# Varying a minibinder against a Vibrio DUF2787 protein

The target was a DUF2787 domain-containing protein from Vibrio.

Target sequence: MITLSIISPNSPLSFDAQWLHRLCSSLDKLTTAPFRRHSKNLCLRFTLSQTQAVDITLCQQGNDNWRIERIDHWHKLNTNQPAILHLFDFKKRLFQSLDTPRYSMNLMQHEPTLKASFELWQSTFLQTKIIDAQLRLLP

Starting minibinder: PSPEMIELTKKFAKQLIDLVKAGDKQGLADLRKKIKDAGISASAIKRDSAYYAVKNKVKLSFDHLGVVFIFLRDLRNS

A model of the two together, with the target as the first chain:
Amino acid sequence: MITLSIISPNSPLSFDAQWLHRLCSSLDKLTTAPFRRHSKNLCLRFTLSQTQAVDITLCQQGNDNWRIERIDHWHKLNTNQPAILHLFDFKKRLFQSLDTPRYSMNLMQHEPTLKASFELWQSTFLQTKIIDAQLRLLP
Amino acid sequence: PSPEMIELTKKFAKQLIDLVKAGDKQGLADLRKKIKDAGISASAIKRDSAYYAVKNKVKLSFDHLGVVFIFLRDLRNS
Repeated sequence: MITLSIISPNSPLSFDAQWLHRLCSSLDKLTTAPFRRHSKNLCLRFTLSQTQAVDITLCQQGNDNWRIERIDHWHKLNTNQPAILHLFDFKKRLFQSLDTPRYSMNLMQHEPTLKASFELWQSTFLQTKIIDAQLRLLP
Repeated sequence: PSPEMIELTKKFAKQLIDLVKAGDKQGLADLRKKIKDAGISASAIKRDSAYYAVKNKVKLSFDHLGVVFIFLRDLRNS
């Protein structure tokens, strides 16, 4: 029997096991095994408030094993354009947050501030009541 | 950085978190000035505030984090 799993990306950032478990549980609740078997990329959207959401992009590794590819935490400032509060793009190895320039790059292994920021972000997410969780289709 | 600057950075980082939780906008404006006058980088404040919040298990909301990041953006840009 193939068991659904979500694994962290190849990255110096440490993922909290409880955080990964919640993500895996959400994916299991929002999808079926046949659907996941025929999907290459999935995006989970967690609504945090009327104005904030987190999108987590997953890439199929085969055998119902999913790697986290990207985390987008964004804020809808108005009806025009969302602002990125945090971007963790593990495929492009790009980190962005509201307090950094929009074109900033980082070397995750050389950025202790990034490691601390990601740890704080995970802790905050775990303490946040999720209003809604849904599957978002990718183009 | 000197030992004195390291400790001052930690002090200001703690104050940032405390003032954000208190919603103290004037205190935040005063703190920004103190940080600039001391020549402490926004990156150092960001690092130490995250360390402080994680180590001490400070309960923060994403709204609190938004205010922290706005503060840091303004500190960097001023």

Every structure and every change in binding described here was predicted by computation, not measured.

## Binder helices 3 and 4

The first design changed binder Lys46 to His and Phe62 to His, and computed binding fell sharply. Lys46, on helix 3, had made a salt bridge with target Asp99 and a hydrogen bond to Ser97. Phe62, on helix 4, had sat in a largely hydrophobic pocket of target Leu48, His73, Trp121, Thr124, Phe125 and Thr128. The variant could not be placed reliably on the target, and neither mutation could be singled out. The start remained the incumbent, the best design so far.

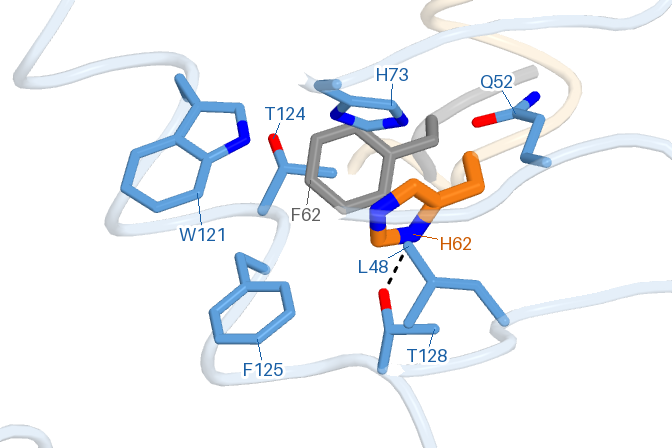
Binder Phe62 to His, with the old side chain gray, the new one orange, and target residues including Leu48, Trp121 and Phe125 blue. Dashes in these pictures mark polar contacts in a single prediction; only those that persist from model to model count as bonds in the text.

Pairing Tyr51 to Phe with Phe62 to Leu also sent computed binding far down, leaving no trustworthy model of the complex. The first mutation removed a hydroxyl from a helix 3 residue that had touched target Ala116. The second kept position 62 hydrophobic but gave up its broad aromatic ring.

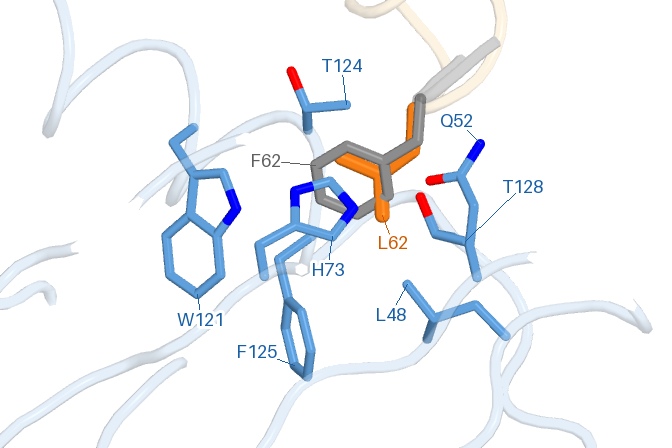
Binder Phe62 to Leu, beside target Leu48, His73, Trp121 and Phe125.

With Val54 to His and Leu72 to Asp, computed binding dropped steeply. Binder Val54 had rested against target Glu119 and Leu120, and binder Leu72 against target Asp99. The new contacts were uncertain, but a polar ring may suit Leu120 poorly, and an aspartate could repel Asp99.

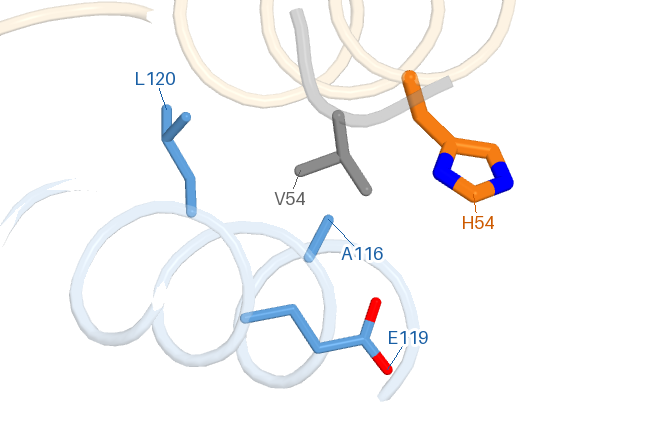
Binder Val54 to His, near target Ala116, Glu119 and Leu120.

Ala50 to Glu together with Phe62 to Met lowered computed binding. Glu50 exchanged a contact with target Ala116 for a hydrogen bond to Ser117. Met62 reached the same pocket residues as phenylalanine and added a backbone hydrogen bond to target Gln52. Elsewhere, however, binder Lys46 lost touch with target Thr113, and binder Phe69 and Arg73 with target Asp99, suggesting a shift in the overall fit.

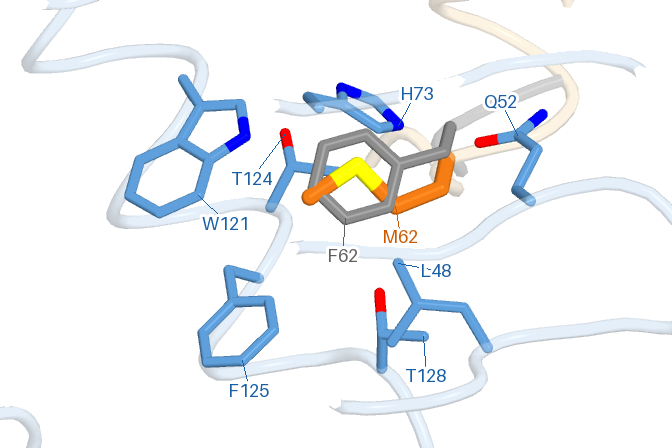
Binder Phe62 to Met, among target Leu48, Gln52, Trp121 and Phe125.

The next design combined Lys46 to His with Asp63 to Phe, and computed binding went down. His46 still touched target Thr113 but lacked the lysine's bonds to Ser97 and Asp99. Phe63 found no lasting partner to replace the aspartate's hydrogen bond to target Gln52, and binder Leu72 parted from Asp99. Lost polar interactions at either mutated site could account for the decline.

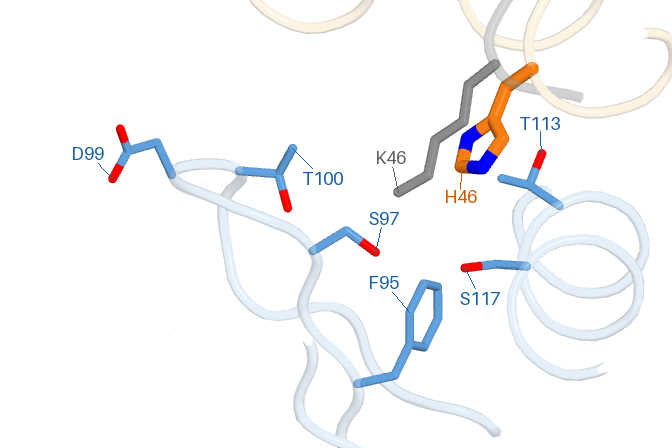
Binder Lys46 to His, near target Ser97, Asp99 and Thr113.

Val54 to Ala, on its own, cut computed binding heavily. No dependable bound structure emerged, but alanine is probably too short to cover target Glu119 and Leu120 as valine had. Even a small hydrophobic contact may matter a great deal.

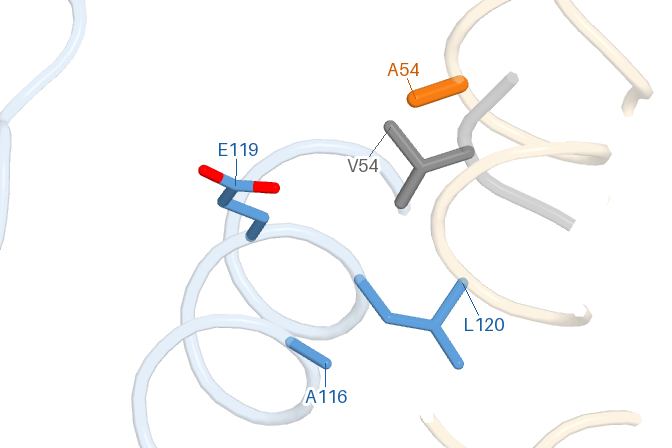
Binder Val54 to Ala, with target Ala116, Glu119 and Leu120.

Changing Phe62 to Val reduced computed binding. Valine touched target Gln52 and Thr128, with a backbone hydrogen bond to the former, but no longer reached the rest of the pocket. Binder Ala53 also lost contact with target Leu120. Hydrophobic character was apparently not enough without reach, and the start was still the incumbent.

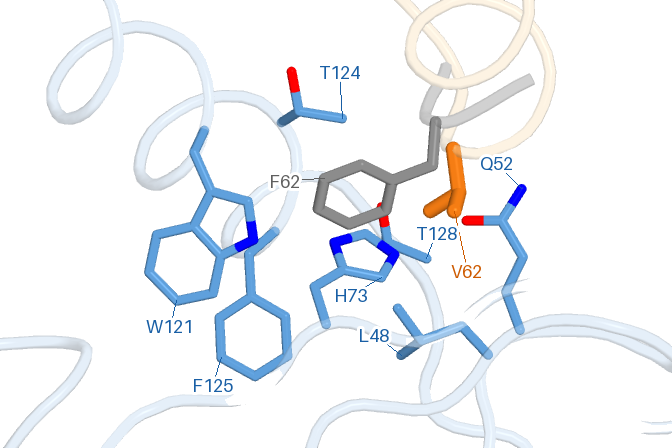
Binder Phe62 to Val, with target Gln52, Trp121, Phe125 and Thr128.

## The middle of helix 4 and the Asp99 region

Gly66 to Lys raised computed binding sharply. Glycine, in binder helix 4, had made no consistent contact, whereas lysine hydrogen-bonded to target His75 and lay against Leu85. Binder Phe69 gained a contact with Leu85 too. Lysine's hydrocarbon stem and polar tip seem well matched to this mixed surface, and replacing glycine may also have steadied the helix. This design became the incumbent, and Lys66 was carried forward.

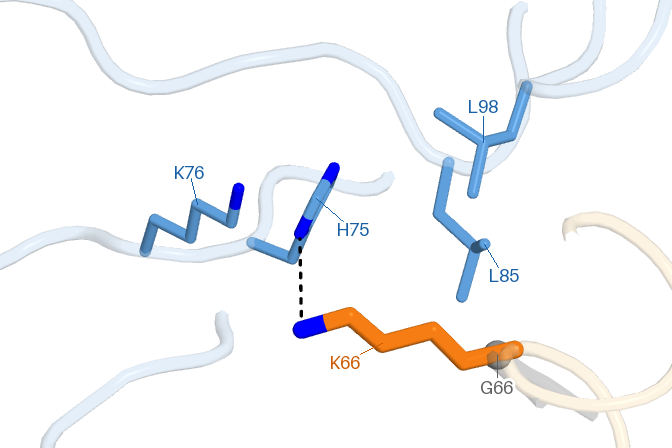
Binder Gly66 to Lys, near target His75, Lys76, Leu85 and Leu98.

On that background, Leu65 to Tyr brought a large fall in computed binding. Leucine had nestled against target Leu120 and Thr124. The variant's position on the target was unresolved, so it is only an inference that the bulkier, hydroxyl-tipped ring did not fit.

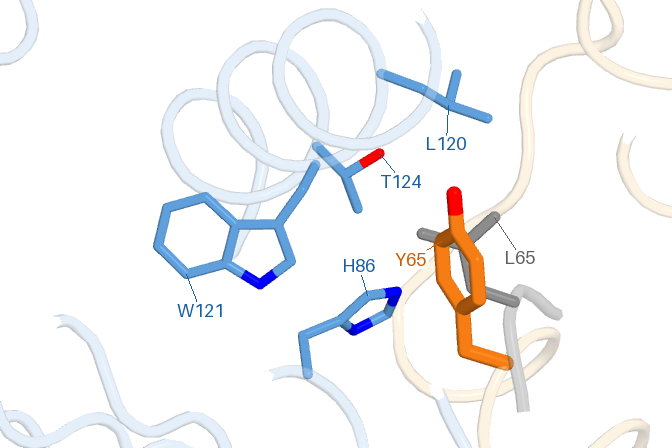
Binder Leu65 to Tyr, beside target His86, Leu120, Trp121 and Thr124.

When Lys46 to His was paired with Ile70 to Leu, computed binding went up. His46 hydrogen-bonded to target Asp99 and still touched Thr113, while Leu70 settled against target Leu98, which isoleucine had only grazed. The gain came despite losing the bond to target Ser97 and the salt bridges from binder Lys46 and Arg76 to Asp99. Better packing at 70 is plausible, but neither mutation was tested alone. Both joined Lys66 in the new incumbent.

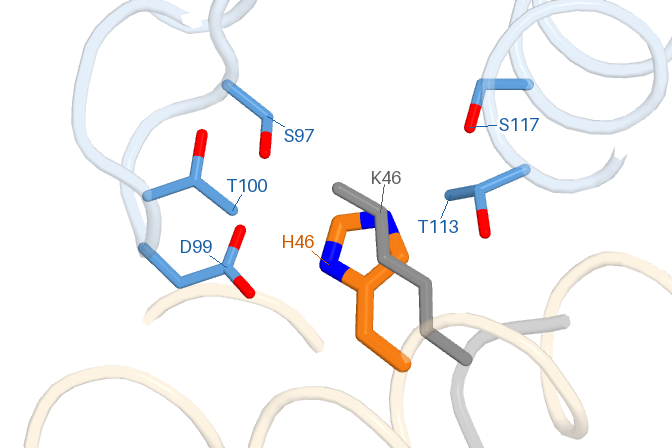
Binder Lys46 to His, with target Ser97, Asp99, Thr100 and Thr113.

Leu70 to Tyr pushed computed binding far below the new incumbent's. Tyrosine kept the contact with target Leu98 and added a hydrogen bond to His75, while binder Ser43 gained hydrogen bonds to target Thr113. Binder Tyr51 and Phe69, though, lost target Pro112 and Asp99, respectively. The contacts do not readily explain so large a loss, although the ring may have nudged the binder out of position.

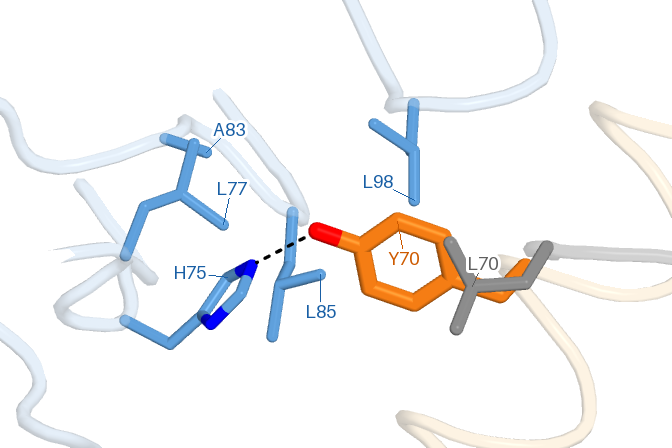
Binder Leu70 to Tyr, near target His75, Leu77, Leu85 and Leu98.

A design carrying Phe69 to Ala and Arg76 to Pro showed a steep drop in computed binding. Phe69 had spanned target Leu85, His86, Leu98 and Asp99, but alanine reached only Leu98. Proline could not replace the arginine's hydrogen bond to the Asp99 backbone and may have disturbed the end of helix 4. Binder Arg73 also came away from Asp99.

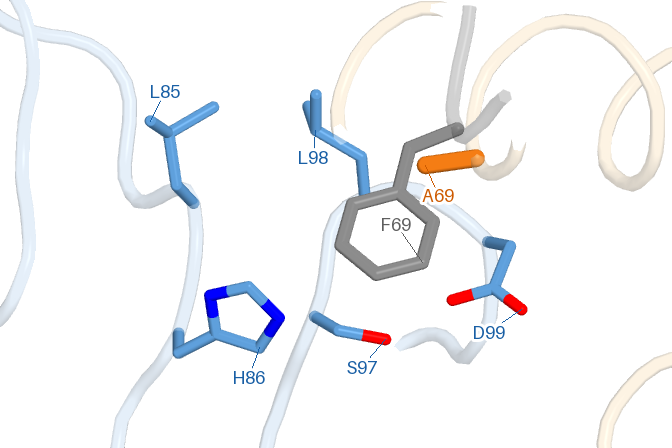
Binder Phe69 to Ala, facing target Leu85, His86, Leu98 and Asp99.

Leu65 to Gly with Phe69 to Tyr drove computed binding far down, and no bound arrangement was credible. Glycine removed the side chain that had met target Leu120 and Thr124, and it tends to loosen helices. Tyrosine added a hydroxyl to a ring already surrounded by target residues. Either could have been responsible.

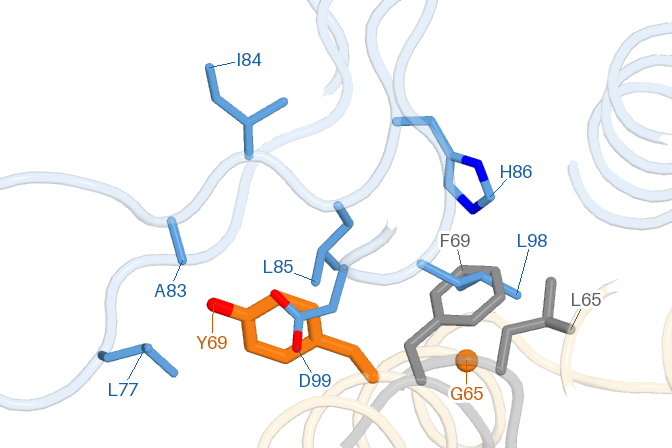
Binder Phe69 to Tyr and Leu65 to Gly, with target Leu85, His86, Leu98 and Asp99.

After Leu70 to Glu, computed binding was much lower. Glutamate only brushed target Leu98, and binder Lys66 lost its contact with target His75. A carboxylate is probably a poor partner for the nonpolar surface that leucine had covered.

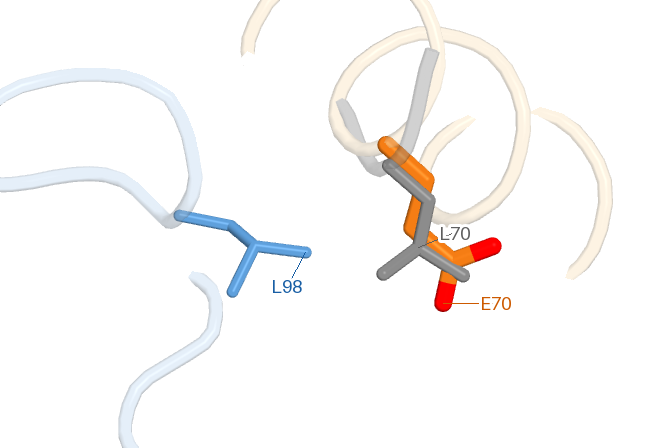
Binder Leu70 to Glu, beside target Leu98.

## The pocket around binder position 62

Combining Phe62 to Asp with Leu70 to Lys caused a large decrease in computed binding. The complex was too uncertain to read contacts from. Both mutations put charge where hydrophobic side chains had met the target, in the Trp121 pocket and at Leu98, and stripping water from those charges would likely be costly.

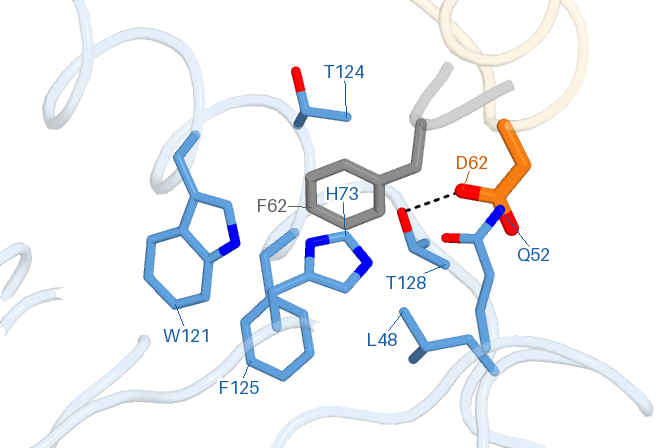
Binder Phe62 to Asp, among target Leu48, His73, Trp121 and Phe125.

Phe62 to Ile lowered computed binding greatly. Isoleucine retained target Leu48, Thr124 and Thr128 and made a backbone hydrogen bond to Gln52, but lost His73, Trp121 and Phe125. Those are the pocket's aromatic residues, which a short, branched side chain seems unable to reach. Farther along, binder Arg73 gained target Leu98, while binder Phe69 lost target Asp99.

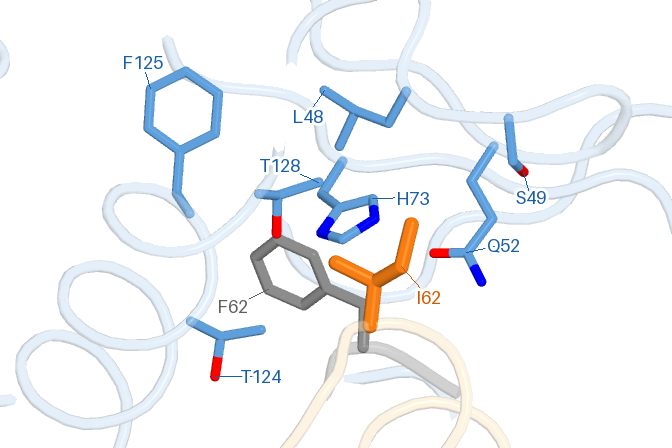
Binder Phe62 to Ile, near target Leu48, Gln52, Thr124 and Thr128.

Phe62 to Leu, this time alone, made computed binding tumble. As when it accompanied Tyr51 to Phe, the binder could not be positioned with confidence. On this incumbent the leucine was enough to cause the loss, which suggests that the pocket prefers phenylalanine's length and flat shape.

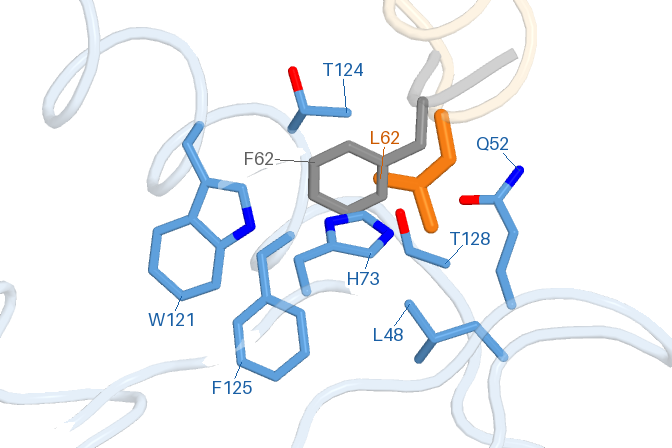
Binder Phe62 to Leu, with target His73, Trp121, Thr124 and Phe125.

## Helix 4 along target Leu98 and Asp99

Arg76 to Lys took computed binding a long way down. Lysine hydrogen-bonded to target Tyr103 instead of the Asp99 backbone. Binder Arg73 gained a salt bridge to Asp99, but binder His46 lost its hydrogen bond there, and binder Phe69 lost target Leu85 and Asp99. With the charge unchanged, arginine's reach and hydrogen-bonding geometry appear to be what mattered.

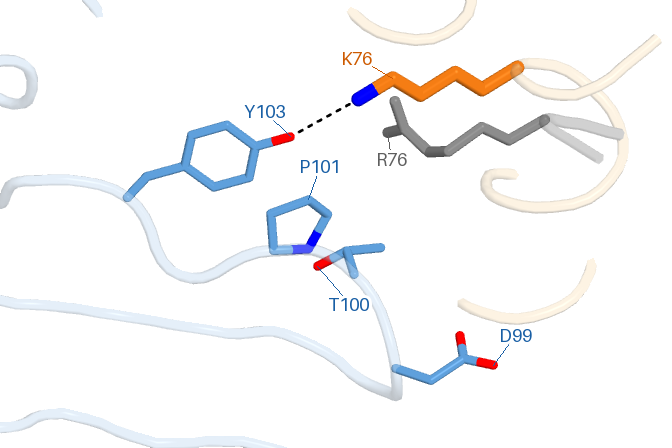
Binder Arg76 to Lys, near target Asp99, Thr100, Pro101 and Tyr103.

With Leu70 to Phe, computed binding declined sharply. The ring touched target Leu77 as well as Leu98, and binder Arg73 also reached Leu98, but binder Phe69 lost target Asp99. Tyrosine at 70 had cost that same contact, hinting that an aromatic ring here unsettles its neighbor. The incumbent stayed unchanged.

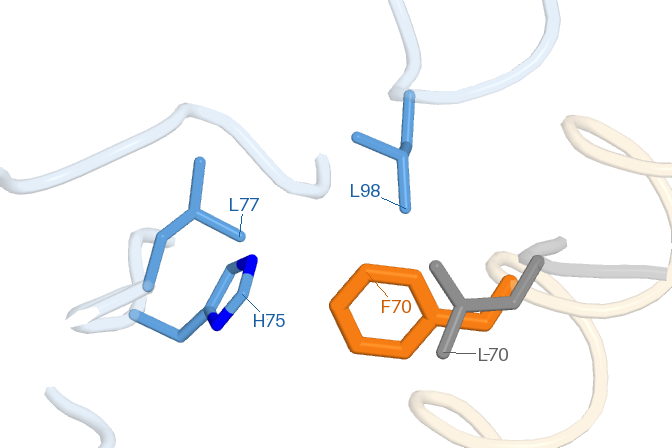
Binder Leu70 to Phe, beside target His75, Leu77 and Leu98.

## The whole interface

The best design overall carried Lys46 to His, Gly66 to Lys and Ile70 to Leu. Its computed binding was far above that of the start, and its interface was predicted with confidence.

Final sequence: PSPEMIELTKKFAKQLIDLVKAGDKQGLADLRKKIKDAGISASAIHRDSAYYAVKNKVKLSFDHLKVVFLFLRDLRNS

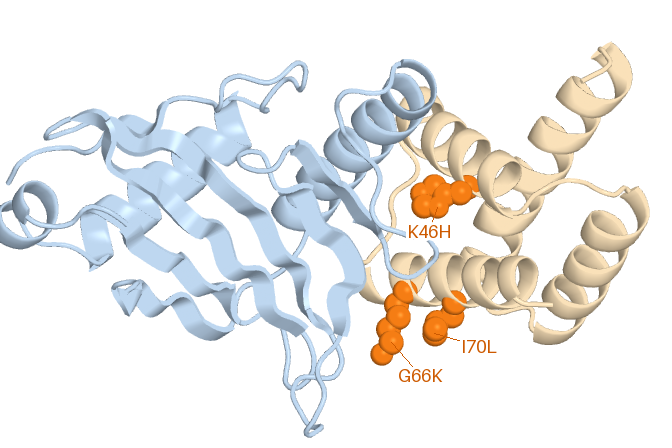
The whole final complex, with the target pale blue, the binder pale orange and the side chains that differ from the start as orange spheres.

The predictions favor a closely fitted hydrophobic face on binder helix 4. Position 62 wants phenylalanine for the pocket around target Trp121 and Phe125, and every design that replaced it fared worse. Leucine is preferred at 65, against target Leu120 and Thr124, and at 70, against target Leu98. Binder Phe69, spanning target Leu85 and Leu98, looks worth keeping, though it was only changed alongside other mutations.

Around that face, the predictions favor lysine at 66 for target His75 and Leu85, and arginine at 76 for the backbone of target Asp99. On helix 3, they favor valine at 54 against target Glu119 and Leu120. Binder His46 and Asp63 supply hydrogen bonds to target Asp99 and Gln52, respectively, but their individual contributions were not isolated.

The changes to avoid, by these predictions, are smaller or polar side chains at 62, alanine at 54, tyrosine at 65, aromatic or charged residues at 70, and lysine at 76. Chemical similarity was no guarantee on this target, and neither was an added hydrogen bond, so each new contact should be weighed against what the rest of the interface loses.